# Fitting an antibody to fluorescence recovery protein

How does an antibody grip helices crowded with charged side chains? This site on bacterial fluorescence recovery protein mixes acidic and basic groups with nonpolar patches and exposed loop backbone, and burying a polar group means replacing the water around it. All structures and binding effects here are computed predictions, not experimental findings.

Target sequence: MADLRWSHSEKEVARAAFDAALSRELAAIRKESVAMLERSATSVEVWQVHDFLSEKRDEVDRKYDYRYSVLISVFGRLLHEGWLNETDLTGISPEKLQLIQRSAAAWEKVDA

Starting antibody Fv: VH: QVQLVQSGAEVKKPGASVKVSCKASGYTFTKYYINWVRQAPGQGLEWMGLINPYSGNTNYAQKLQGRVTMTTDTSTSTAYMELRSLRSDDTAVYYCARSYLYRSFRYWGQGTLVTVSS VL: DIQMTQSPSSLSASVGDRVTITCKASQNIEFFLGWYQQKPGKAPKRLIYSASLRSSGVPSRFSGSGSGTEFTLTISNLQPEDFATYYCQQTDDPPWTFGQGTKLEIK

HC and LC mark the antibody's heavy and light chains, each numbered sequentially, and unprefixed residues belong to the target. Each design is built on and compared with the template, the best design so far.

## LC phenylalanine 31 to tyrosine, LC serine 56 to tyrosine

What do tyrosines do in CDR-L1 and CDR-L2?

The predicted effect is positive, and both enter the template. LC Tyr31 keeps the phenylalanine's contacts with Arg24 and Asn85, and its added hydroxyl allows hydrogen bonds to the Gly82 and Trp83 backbone. LC Tyr56 retains a backbone bond to Glu108 and also reaches Lys109. Either mutation could supply the gain.

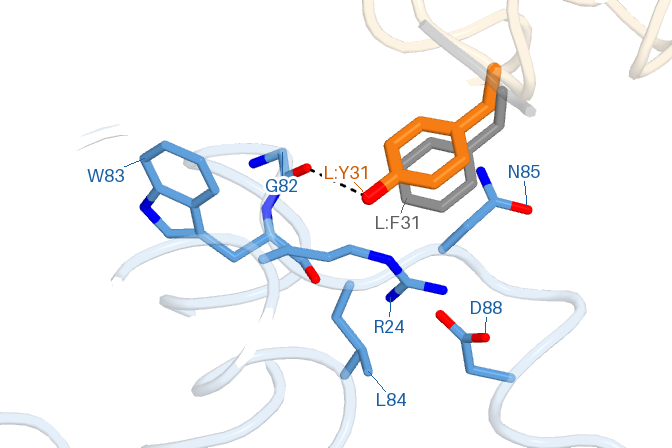
LC phenylalanine 31 to tyrosine, with the old side chain gray, the new one orange, and target residues including Arg24, Gly82 and Trp83 blue. Throughout, dashed lines are the polar contacts of just the one model drawn; the text follows the consensus of the predictions, so the two can differ.

## LC tyrosine 49 to glycine

What follows when this framework side chain is removed?

The design is inferior by the score. LC Tyr49 hydrogen-bonds to His80 and lies against His80 and Glu108. Glycine makes no lasting contact and the antibody shifts, suggesting that the tyrosine helps set its position.

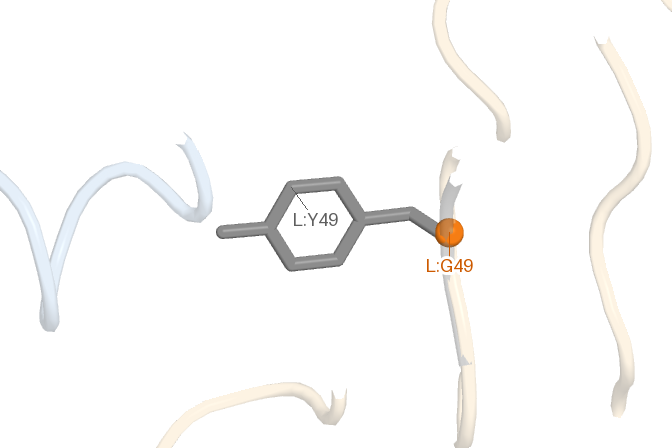
LC tyrosine 49 to glycine, with the old binder overlaid on the new pose.

## HC tyrosine 100 to arginine, LC aspartate 92 to serine

How does making CDR-H3 and CDR-L3 more positive fare?

The predicted effect is negative. HC Arg100 trades the tyrosine's hydrogen bond to Lys56 for a salt bridge with Asp111, while LC Ser92 gives up a marginal contact with Lys31. HC Leu101 also leaves Trp83, so the new ion pair may not repay the losses.

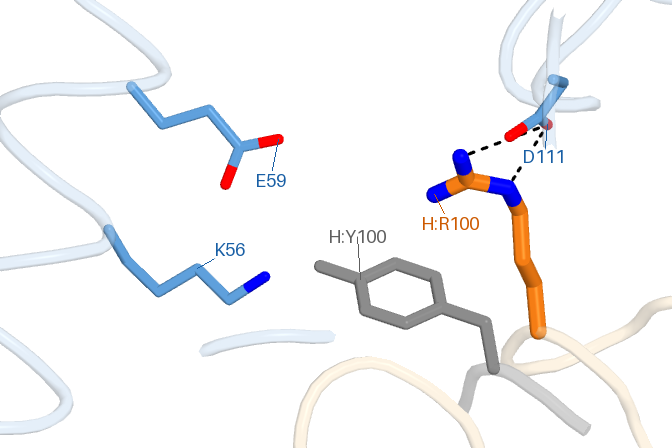
HC tyrosine 100 to arginine, with Lys56, Glu59 and Asp111.

## HC serine 55 to arginine, HC arginine 103 to tyrosine

What if CDR-H2 gains an arginine while CDR-H3 exchanges one for a ring?

This design is far inferior by the score. In the template, HC Ser55 touches Met36, and HC Arg103 rests on Trp83 and bonds to the Glu81 backbone. The variant cannot be placed reliably, so crowding near Met36 is only a possible cause.

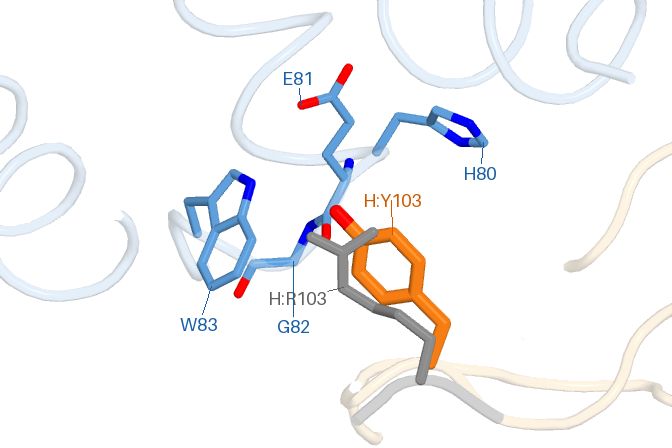
HC arginine 103 to tyrosine, overlaid on the template's pose near Glu81 and Trp83.

## HC tyrosine 33 to glutamate, HC asparagine 57 to glutamine

Do an acid in CDR-H1 and a longer amide in CDR-H2 suit the site?

The predicted effect is strongly negative. The template's HC Tyr33 hydrogen-bonds to Glu32, and HC Asn57 contacts Arg39. No dependable pose emerges for the variant. Repulsion between the new carboxylate and Glu32 is plausible, though the glutamine may contribute.

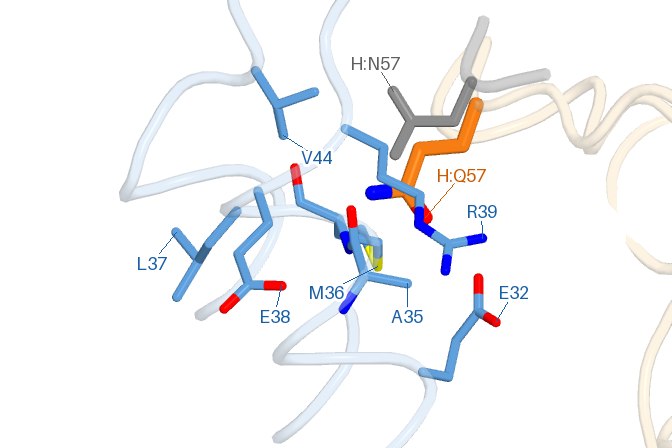
HC asparagine 57 to glutamine, overlaid on the template's pose near Glu32, Met36 and Arg39.

## HC asparagine 57 to serine, HC arginine 103 to asparagine

How do shorter polar groups perform in CDR-H2 and CDR-H3?

By the score, the pair is inferior. HC Ser57 only grazes Arg39, against which the asparagine sits. HC Asn103 preserves the bond to the Glu81 backbone but loses the arginine's contact with Trp83. Reduced packing at either position may be the cost.

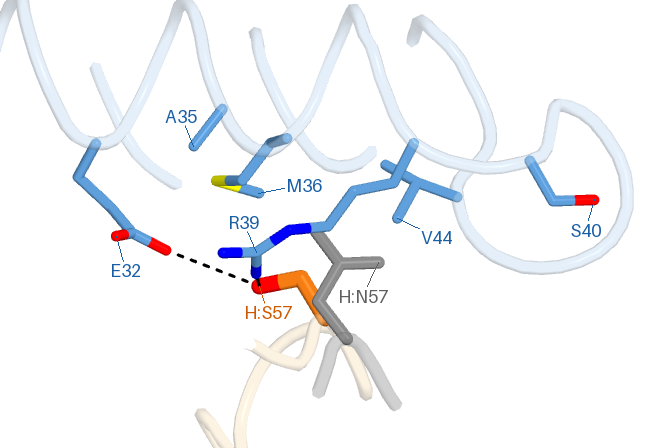
HC asparagine 57 to serine, with Glu32, Met36, Arg39 and Val44.

## HC tyrosine 32 to tryptophan, HC tyrosine 102 to aspartate

What comes of a larger ring in CDR-H1 and an acid in CDR-H3?

Together they have a large negative predicted effect. In the template, HC Tyr32 bonds to the Ala112 backbone and HC Tyr102 lies along Lys31. The variant's placement is uncertain, but the aspartate may be repelled by nearby glutamates, or the tryptophan may fit poorly.

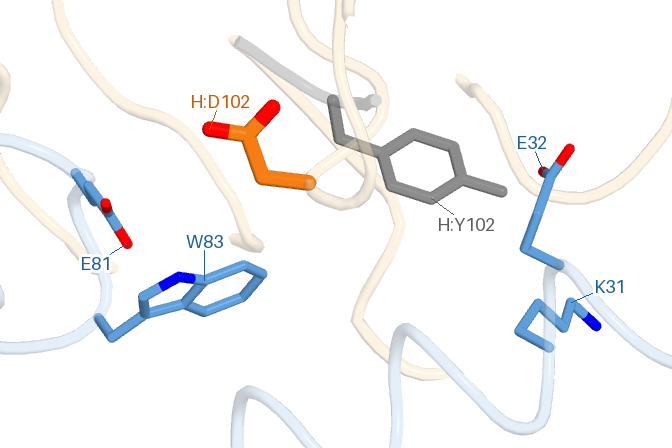
HC tyrosine 102 to aspartate, with Lys31, Glu32, Glu81 and Trp83.

## HC arginine 98 to isoleucine, HC tyrosine 102 to glutamine

How does CDR-H3 respond to a branched hydrocarbon and an amide?

The result is inferior by the score. HC Arg98's bond to the Ala112 backbone and HC Tyr102's contact with Lys31 both disappear. Neither replacement engages the target consistently, which probably explains the decline.

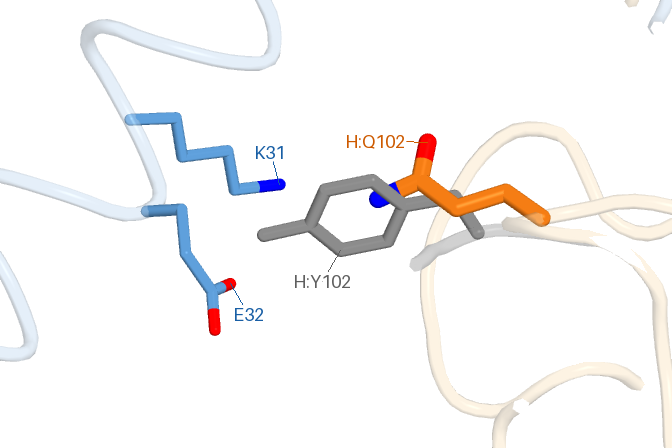
HC tyrosine 102 to glutamine, with Lys31 and Glu32.

## HC arginine 106 to lysine

Does the kind of cation matter at this CDR-H3 position?

Lysine is superior by the score and joins the template. It keeps the salt bridge and backbone hydrogen bond with Glu108 but drops the arginine's bond to Asp111. Elsewhere, HC Lys31 pairs with Glu55 and the HC Ser55 backbone bonds to Arg39. The local contacts alone do not explain the gain.

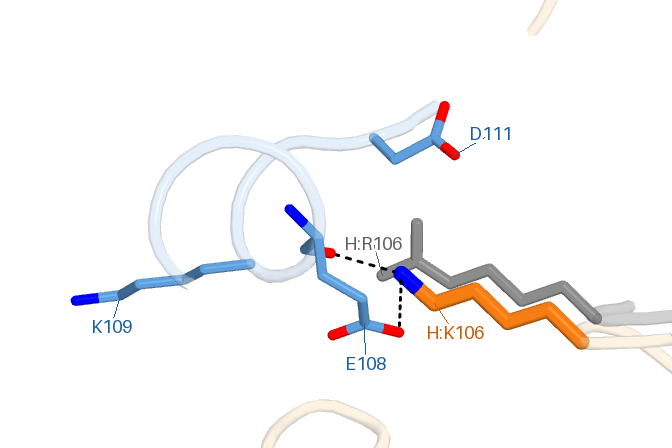
HC arginine 106 to lysine, with Glu108, Lys109 and Asp111.

## LC leucine 53 to threonine

What does a smaller, polar residue do in CDR-L2?

Its predicted effect is strongly negative. LC Leu53 nestles against Leu79, which threonine scarcely reaches. This small hydrophobic contact appears to matter considerably.

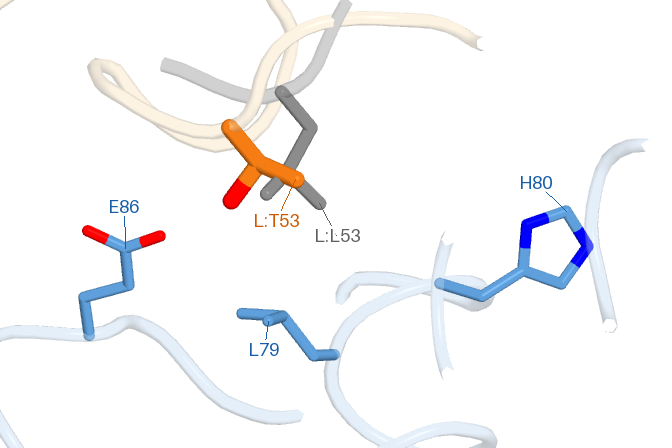
LC leucine 53 to threonine, with Leu79, His80 and Glu86.

## LC leucine 53 to isoleucine, LC tyrosine 56 to asparagine

What if CDR-L2 takes a leucine isomer and a small amide?

The design is far inferior by the score. LC Ile53 still meets Leu79, and LC Asn56 keeps the backbone bond to Glu108 but loses the tyrosine's contact with Lys109. Altered branching, the missing ring or both could be responsible.

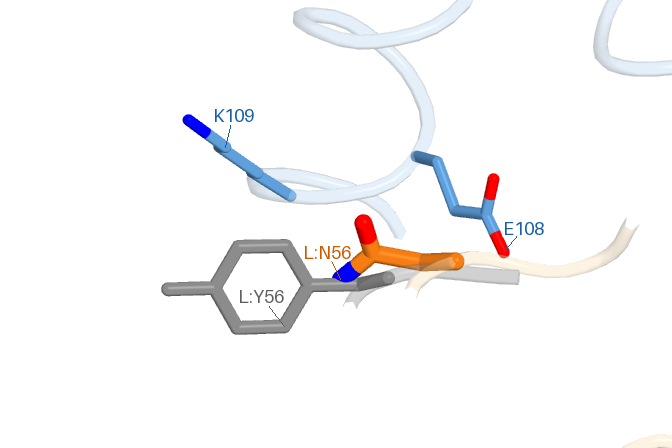
LC tyrosine 56 to asparagine, with Glu108 and Lys109.

## LC leucine 53 to proline

How does a cyclic residue fare at this CDR-L2 position?

A strongly negative effect is predicted, and no trustworthy pose is found. Proline lacks leucine's reach toward Leu79 and restricts the backbone, so it may both weaken packing and distort the loop.

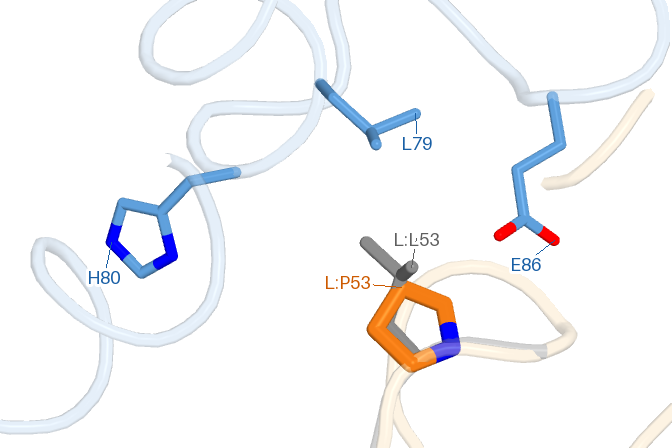
LC leucine 53 to proline, overlaid on the template's pose near Leu79, His80 and Glu86.

## LC tyrosine 49 to serine

What happens when this framework position has a hydroxyl without a ring?

Serine is far inferior by the score. It merely brushes Gly82, the tyrosine's contacts with His80 and Glu108 vanish, and the antibody moves. As with glycine, the likely problem is lost reach and packing surface.

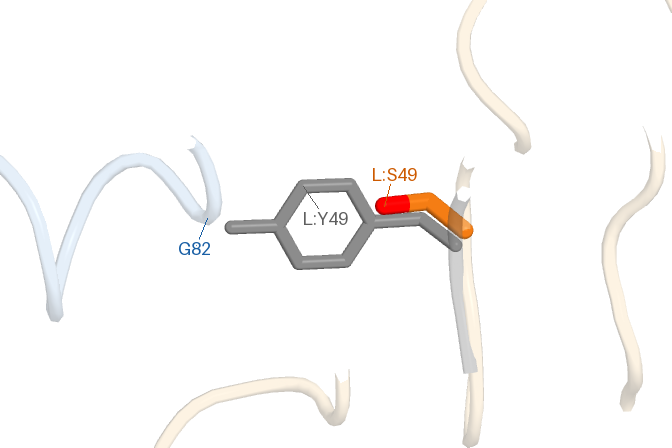
LC tyrosine 49 to serine near Gly82, with the old binder overlaid on the new pose.

## HC leucine 101 to tryptophan, HC arginine 103 to asparagine

What do a broad ring and a short amide do in the middle of CDR-H3?

Their predicted effect is positive, and both pass into the template. Whereas leucine contacts only Trp83, HC Trp101 also spans Ala28, Ile29 and Glu32. HC Asn103 gives up the arginine's salt bridge with Asp111 and bonds to the His80 and Glu81 backbone. Wider nonpolar coverage is a plausible reason, but neither mutation is tested alone.

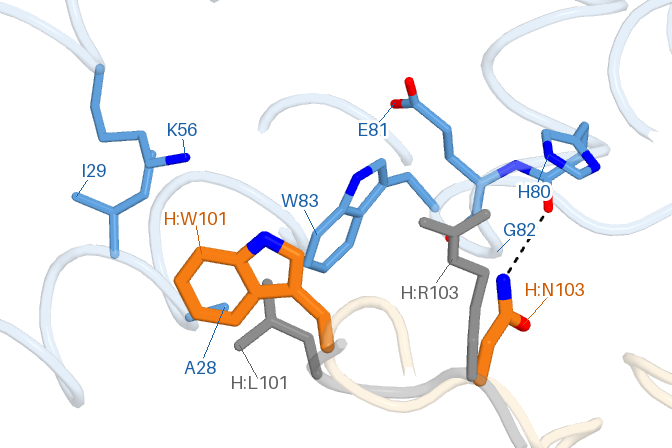
HC leucine 101 to tryptophan and HC arginine 103 to asparagine, with Ala28, Ile29, His80, Glu81 and Trp83.

## HC tyrosine 102 to tryptophan, HC lysine 106 to asparagine

What do the same ring and amide do elsewhere in CDR-H3?

Here the predicted effect is strongly negative. HC Trp102 touches Ala28 and Trp83 just as tyrosine does, while HC Asn106 loses the lysine's hold on Glu108. HC Tyr32 also releases Ala112, and HC Arg98 loses its salt bridge with Asp111. A loosened grip on the target's C-terminal end seems likely, though the tryptophan may share the blame.

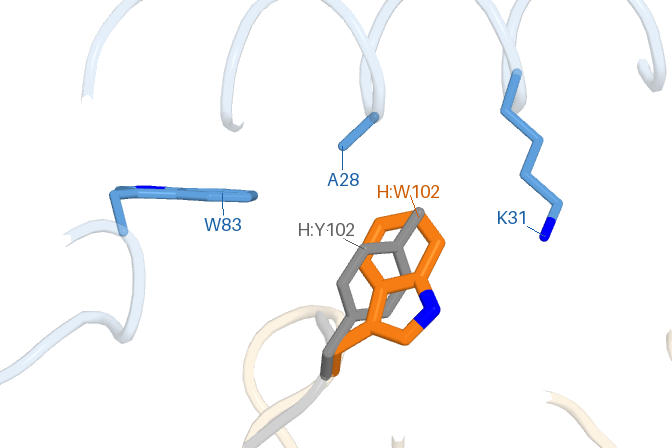
HC tyrosine 102 to tryptophan, with Ala28, Lys31 and Trp83.

## What does this target want from a binder?

The best design carries LC Tyr31, LC Tyr56, HC Trp101, HC Asn103 and HC Lys106. It is far superior to the start by the score, and its interface is confidently predicted.

Final sequence: VH: QVQLVQSGAEVKKPGASVKVSCKASGYTFTKYYINWVRQAPGQGLEWMGLINPYSGNTNYAQKLQGRVTMTTDTSTSTAYMELRSLRSDDTAVYYCARSYWYNSFKYWGQGTLVTVSS VL: DIQMTQSPSSLSASVGDRVTITCKASQNIEYFLGWYQQKPGKAPKRLIYSASLRSYGVPSRFSGSGSGTEFTLTISNLQPEDFATYYCQQTDDPPWTFGQGTKLEIK

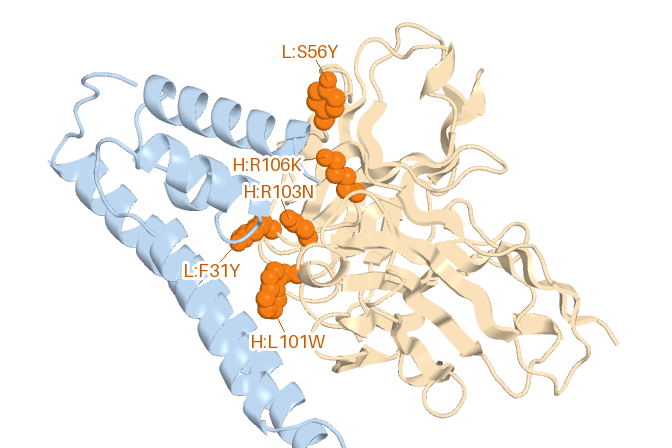
The final complex, with the target pale blue, the binder pale orange and the mutated side chains as orange spheres.

The clearest evidence comes from single mutations. The predictions favor tyrosine at LC 49 against His80, leucine at LC 53 against Leu79, and lysine over arginine at HC 106 beside Glu108.

Less certainly, because they arrive in pairs, the predictions favor tyrosine at LC 31 and asparagine at HC 103 for bonding to the backbone between His80 and Trp83, tyrosine at LC 56 along Lys109, and tryptophan at HC 101 across Ala28, Ile29 and Trp83.

They disfavor small residues at LC 49 and threonine or proline at LC 53. Paired mutations also argue against placing acids near Glu32 or removing the cations at HC 98 and HC 106, which face the target's C-terminal end.